# Fitting a minibinder to a DNA repair methyltransferase

How does a small protein grip a surface that offers so little to hold? This site, on the methylated-DNA--[protein]-cysteine S-methyltransferase of a Chloroflexota bacterium, is rich in alanine and glycine, with a proline and a tryptophan in one loop and scattered charges nearby. A binder has to cover those small residues while accommodating polar backbone and charged neighbours.

The target sequence: MAADQRPDDRLVATAVAAPWGPVHVAVSDRGVVAVGLTTTREAFEAGLEARLRRPVRWIGGGEARPALLDRAATVLAEALAGDDSAGLDALPLDLSDRPAFDREVLAAVRAIPRGETRSYGDIARAVDRPGAARAVGGAVGRNPVAMLVPCHRVVAGDGTLGGYGGGWWGDHERLLELKSSLLAAEGVHLPRSLPRGGRGR

The starting binder, 82 residues long: MTKEEKRKKIIKKSLELAAKGEYAEAAKVFLKGFKDAGLPLSEKSKKKLEKVIKEGNDSMKTFIEFFAYFLSDLKKNYLKKN

All the structures and outcomes that follow were computed, and none was tested in the laboratory.

The starting binder presented mainly helices 1 and 4. Its L15, A18, F63, I64 and F67 gathered around target P19, while its R7 formed a salt bridge with target D83. Each mutant was compared with the parent sequence, meaning the best design up to that point.

## 1. F67Y+K75E

F67Y+K75E was predicted to be neutral, so the parent sequence stayed. In helix 4, the new tyrosine kept the contact with target P19 and traded target A81 for a hydrogen bond to the target's L80 backbone. Binder E75 turned a like-charge encounter with target R114 into a salt bridge. However, binder L15, M60 and L71 lost contact with target A81, W20 and G82, respectively, so the polar gains may have been offset by looser packing.

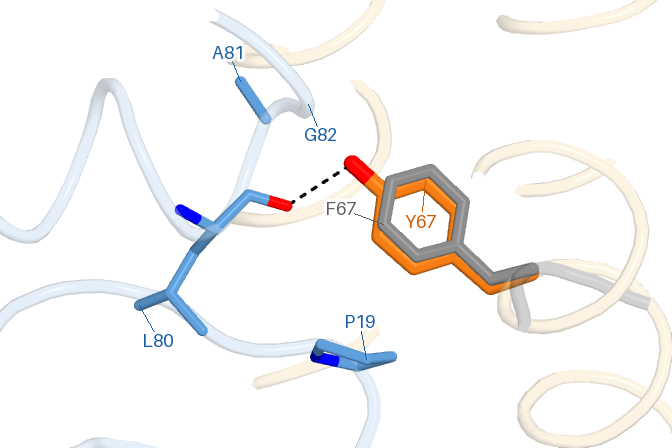
F67Y beside target P19, L80, A81 and G82, with the old side chain gray, the new one orange and target residues blue. Only one of the repeated predictions is pictured each time, with dashes for its possible hydrogen bonds; the text counts only contacts that most of the models share.

## 2. K75R

K75R came out ahead in the prediction and became the parent sequence. The arginine still placed a positive charge near target R114, but now also lay against that side chain. Flat guanidinium groups can stack despite their like charges, which may explain the gain. Elsewhere, binder K8 picked up a salt bridge with target D83.

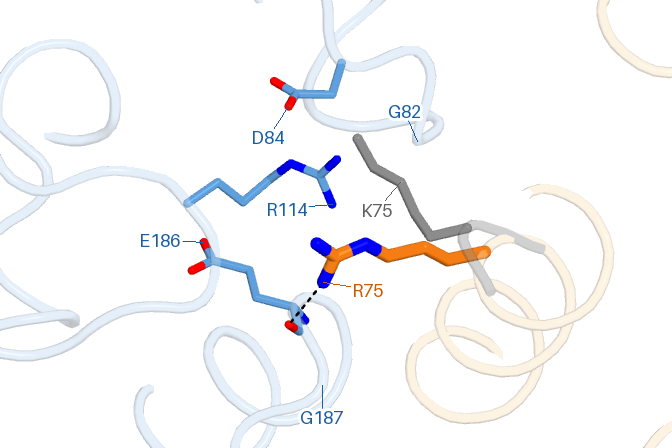
K75R with target G82, D84, R114, E186 and G187.

## 3. I11V+S72Y

With I11V+S72Y, the modelled interface improved, and both mutations were carried forward. In helix 1, the smaller valine preserved the contact with target A81. In helix 4, serine had only grazed target A184 and A185, whereas tyrosine rested against A185 and G187. Binder K61 also gained a salt bridge with target E177. An aromatic ring covering small residues is a plausible benefit, although neither mutation was tried alone.

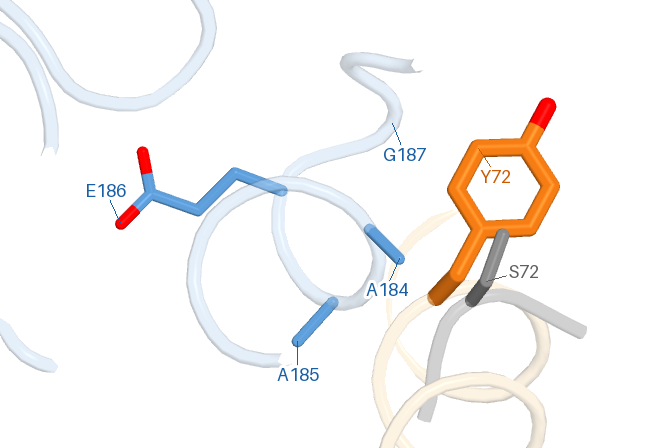
S72Y with target A184, A185, E186 and G187.

## 4. A19S+E65K

Predicted binding was stronger for A19S+E65K, which became the new parent sequence. Binder S19, in helix 1, retained the alanine's contacts with target A17 and G21 and added a hydrogen bond to the G21 backbone. Serine can reach such a partner with very little extra bulk. Binder position 65 had no persistent target contact as either glutamate or lysine, but an indirect effect of that charge reversal could not be excluded.

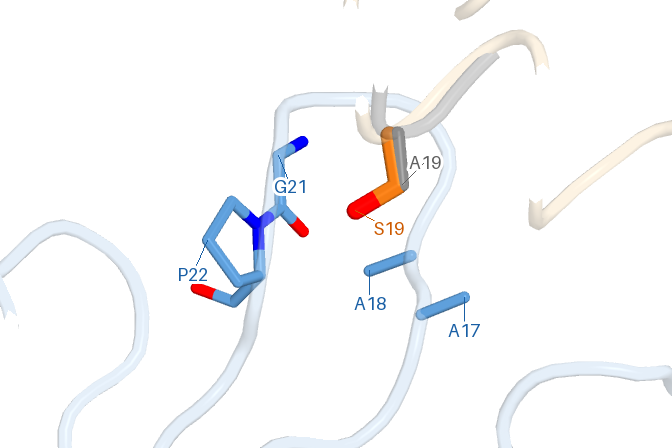
A19S with target A17, A18, G21 and P22.

## 5. A68F

A68F fell far behind in the prediction and was dropped. The helix 4 alanine had sat against target S181 and A185, and phenylalanine additionally reached target W20, L178 and L182. Yet across the interface, binder A18 lost target P19, and binder S19 lost its hydrogen bond to target G21. The ring probably acted as a wedge, making local contacts at the expense of the overall fit.

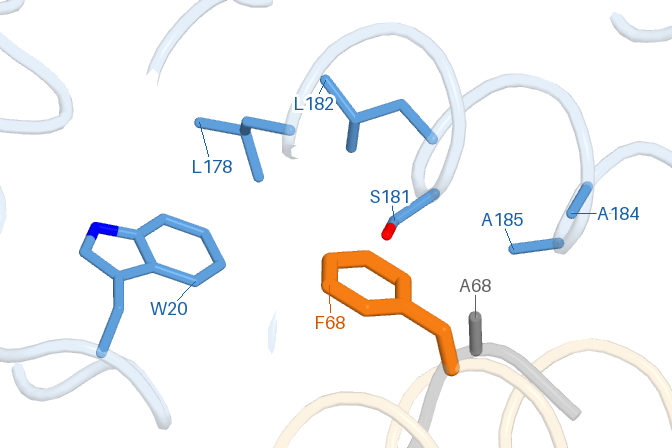
A68F with target W20, L178, S181, L182, A184 and A185.

## 6. A18D

The binder mutation A18D was predicted to be strongly deleterious and was not kept. The helix 1 alanine had touched target P19, and the mutant could not be placed reliably on the target. A likely reason is that aspartate would have to shed water beside a proline ring that offers no hydrogen bond in return.

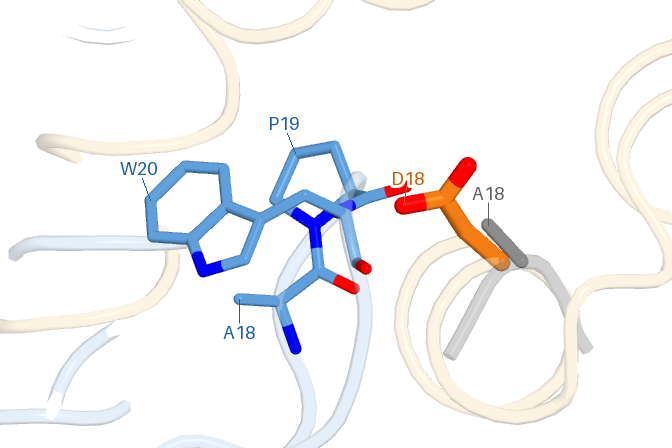
Binder A18D, laid onto the parent's pose, with target A18, P19 and W20.

## 7. K61L

K61L drew level with the parent sequence in the prediction and did not replace it. The helix 4 lysine had lain along target E177 and formed a salt bridge with it. Leucine gave up the bridge but contacted both E177 and R174 of the target. Either the bridge was worth little, as is common for exposed ion pairs, or the new packing compensated.

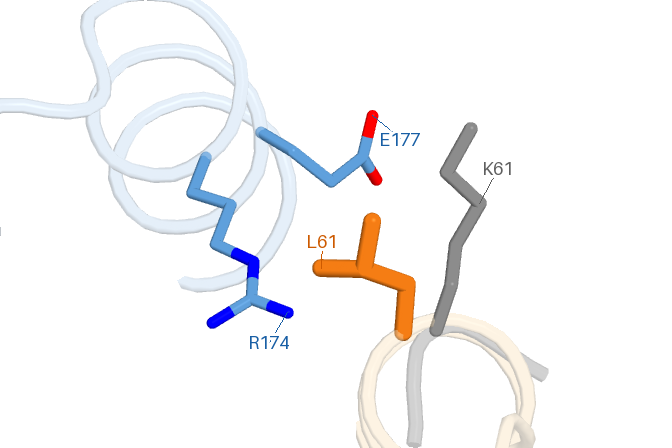
K61L with target R174 and E177.

## 8. Y69H+L71N

Predicted binding was essentially unchanged by Y69H+L71N, and the parent sequence stood. In helix 4, neither tyrosine nor histidine at position 69 engaged the target consistently. Asparagine at 71 touched target G82 and A185, just as leucine had. That spot apparently accepted a polar side chain of similar size.

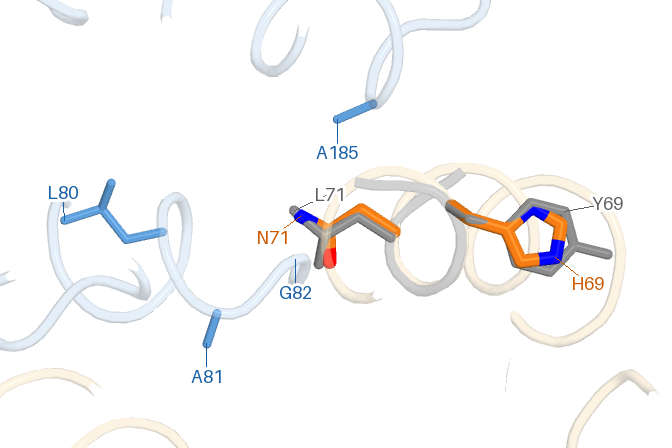
L71N and Y69H with target L80, A81, G82 and A185.

## 9. Y23L+F67Y

The modelled interface deteriorated with Y23L+F67Y, so the pair was discarded. Binder Y23, in helix 2, had hydrogen-bonded to the backbone of target P19, a residue that leucine merely brushed. Binder Y67 again exchanged target A81 for the L80 backbone, and binder L71 again lost target G82. Because F67Y had earlier been part of a neutral pair, suspicion fell on the missing Y23 hydroxyl, though the backgrounds differed.

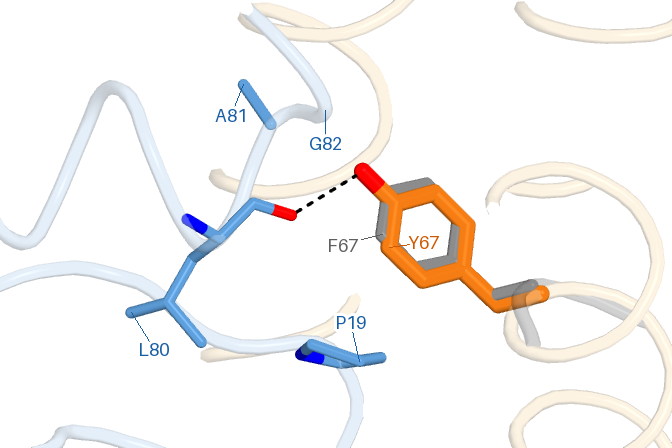
F67Y with target P19, L80, A81 and G82.

## 10. I64Y+L71F

I64Y+L71F came out far behind in the prediction and was set aside. Binder I64 had nestled against target P19 and W20, and binder L71 against target G82 and A185. With aromatic rings at both helix 4 positions, no dependable binding arrangement emerged. Crowding was a reasonable guess, but either mutation could have been responsible.

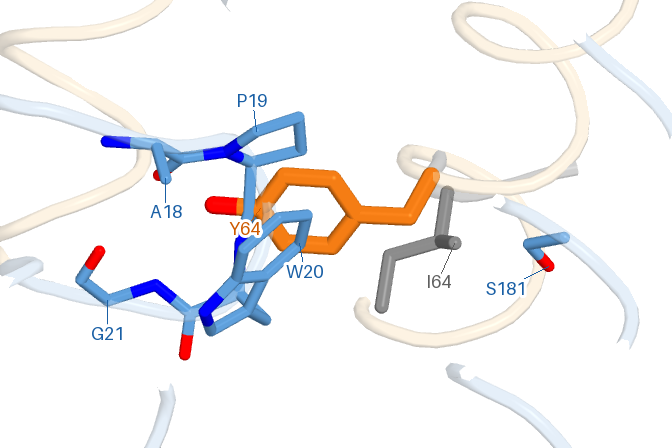
I64Y, superimposed on the parent's pose, with target A18, P19, W20, G21 and S181.

## 11. F63E+R75E

Predicted binding was much weaker for F63E+R75E, and neither mutation was retained. Binder F63 had covered target P19 and binder R75 had leaned on target R114, whereas the mutant's position on the target was uncertain. Glutamate at 75 had been tolerated in the first mutant, so a charge replacing the ring beside the proline seemed the likelier cause.

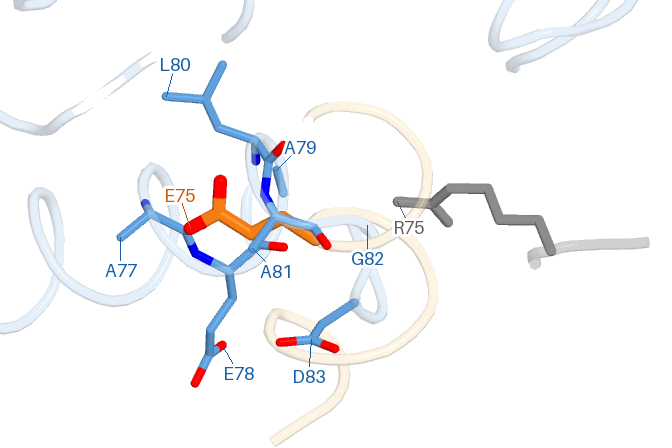
R75E, laid onto the parent's pose, with target A77, E78, A79, L80, A81, G82 and D83.

## 12. L15M+L74I

L15M+L74I was predicted to be highly deleterious, leaving the parent sequence in place. In helix 1, leucine had spanned target P19 and A81, while methionine left A81 and lay along target A17, A18 and P19. Binder position 74, in helix 4, only skimmed target G82 before and after. Losing the link between two target patches may have mattered, but these modest shifts did not readily explain so large a drop.

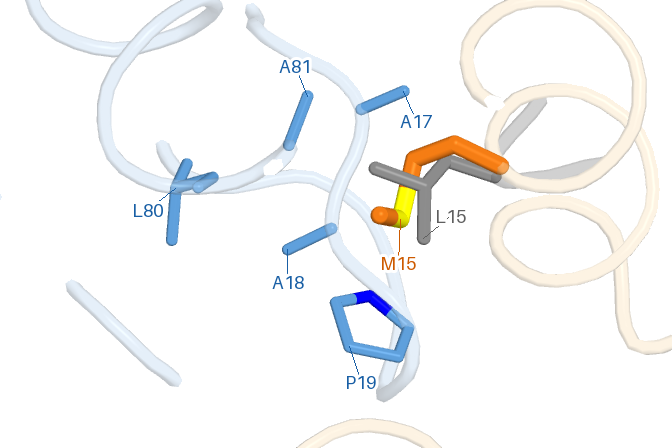
L15M with target A17, A18, P19, L80 and A81.

## 13. K8D+L79N

With K8D+L79N, the modelled interface deteriorated sharply, and the mutant was rejected. Binder K8, in helix 1, had rested against target D83, while binder L79, in a loop, had made only glancing contact with target G82. The mutant had no trustworthy placement. Repulsion between the new aspartate and target D83 would make sense, although the loop mutation may also have contributed.

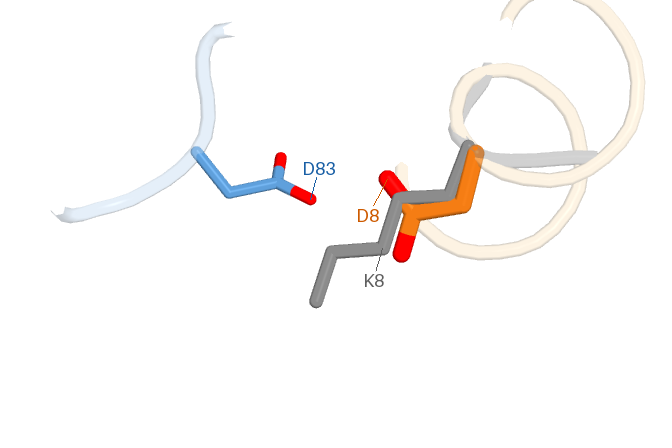
K8D, superimposed on the parent's pose, with target D83.

## 14. L15R+R75P

The prediction put L15R+R75P far behind the parent sequence, which was kept. Binder L15 had contacted target P19 and A81, and binder R75 target R114, but the mutant's docking was unresolved. Arginine would bring a long, charged side chain into a nonpolar patch, and proline could distort helix 4. Either might have been enough.

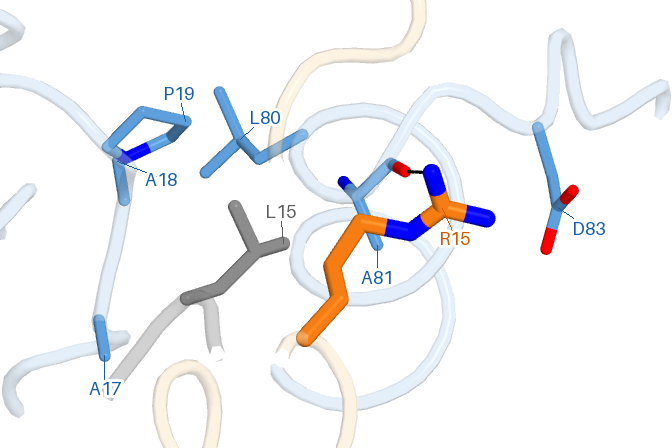
L15R with target A17, A18, P19, L80, A81 and D83.

## 15. Y23M

Y23M made predicted binding far weaker and was not adopted. Methionine could not reproduce the tyrosine's hydrogen bond to the target P19 backbone and hardly reached that residue. Binder S19 also lost its bond to target G21, and the salt bridge with target D83 passed from binder R7 to K8. Together with the Y23L mutant, this suggested that the tyrosine helped hold the binder in register.

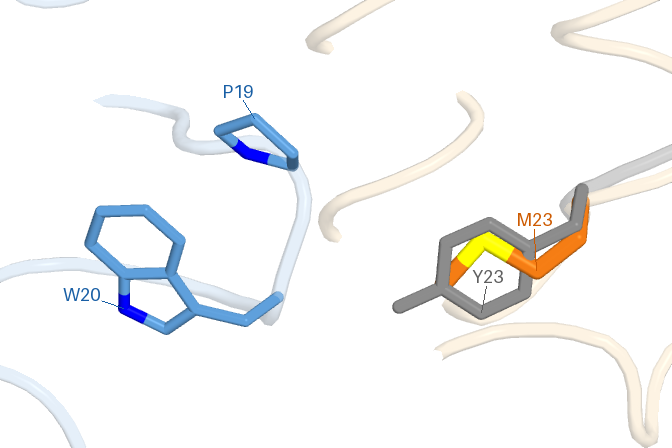
Y23M with target P19 and W20.

## 16. S19T+M60H

S19T+M60H came out behind in the prediction and was not carried forward. Threonine preserved serine's contacts with target A17 and G21, including the hydrogen bond. In helix 4, histidine lost methionine's faint contacts with target W20 and R174.

The binder also shifted around target A81: its L15 and F67 let go of that residue, and L15 met target L80. Binder R7 bonded to the target's A81 backbone, leaving the D83 salt bridge to K8. This rearrangement may have been the cost, but it could not be assigned to either mutation.

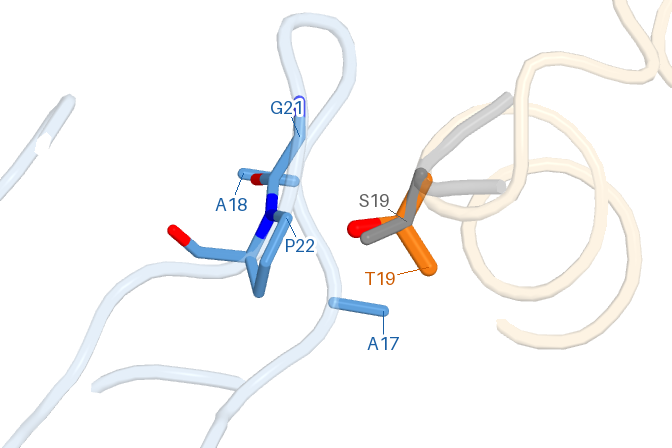
S19T with target A17, A18, G21 and P22.

## What this target wants from a binder

The best design was the fourth mutant, carrying I11V+A19S+E65K+S72Y+K75R. It came out far ahead of the starting binder in the prediction, and its interface was modelled with confidence.

Its sequence: MTKEEKRKKIVKKSLELASKGEYAEAAKVFLKGFKDAGLPLSEKSKKKLEKVIKEGNDSMKTFIKFFAYFLYDLRKNYLKKN

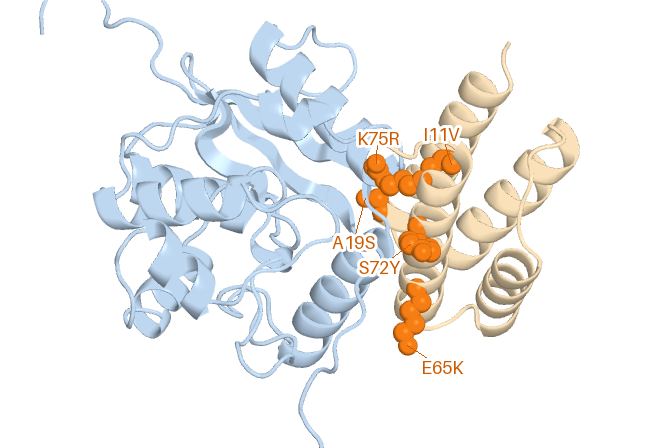
The final complex, with the target pale blue, the binder pale orange and side chains that differ from the start as orange spheres.

The predictions favored a close-fitting nonpolar collar around target P19, made by binder L15, A18, F63, I64 and F67, with V11, L15 and F67 covering target A81. They also favored hydroxyl groups that reached the target backbone, from binder Y23 to P19 and from binder S19 to G21.

Along helix 4, the preferred design kept a small alanine at 68, a tyrosine at 72 over target A185 and G187, and an arginine at 75 against target R114. Positive side chains at binder positions 7 and 8 suited target D83. Binder positions 61, 69 and 71 looked more forgiving, at least toward the neutral substitutions tried.

The clearest things to avoid, each shown by a single mutation, were aspartate at binder position 18, a bulky ring at 68 and loss of the tyrosine at 23. Paired mutations cautioned less firmly against charges at 15 or 63, an acid at 8, larger residues at 64 and 71 together, and proline at 75. Overall, the predictions favored additions that left the snug fit around target P19 undisturbed.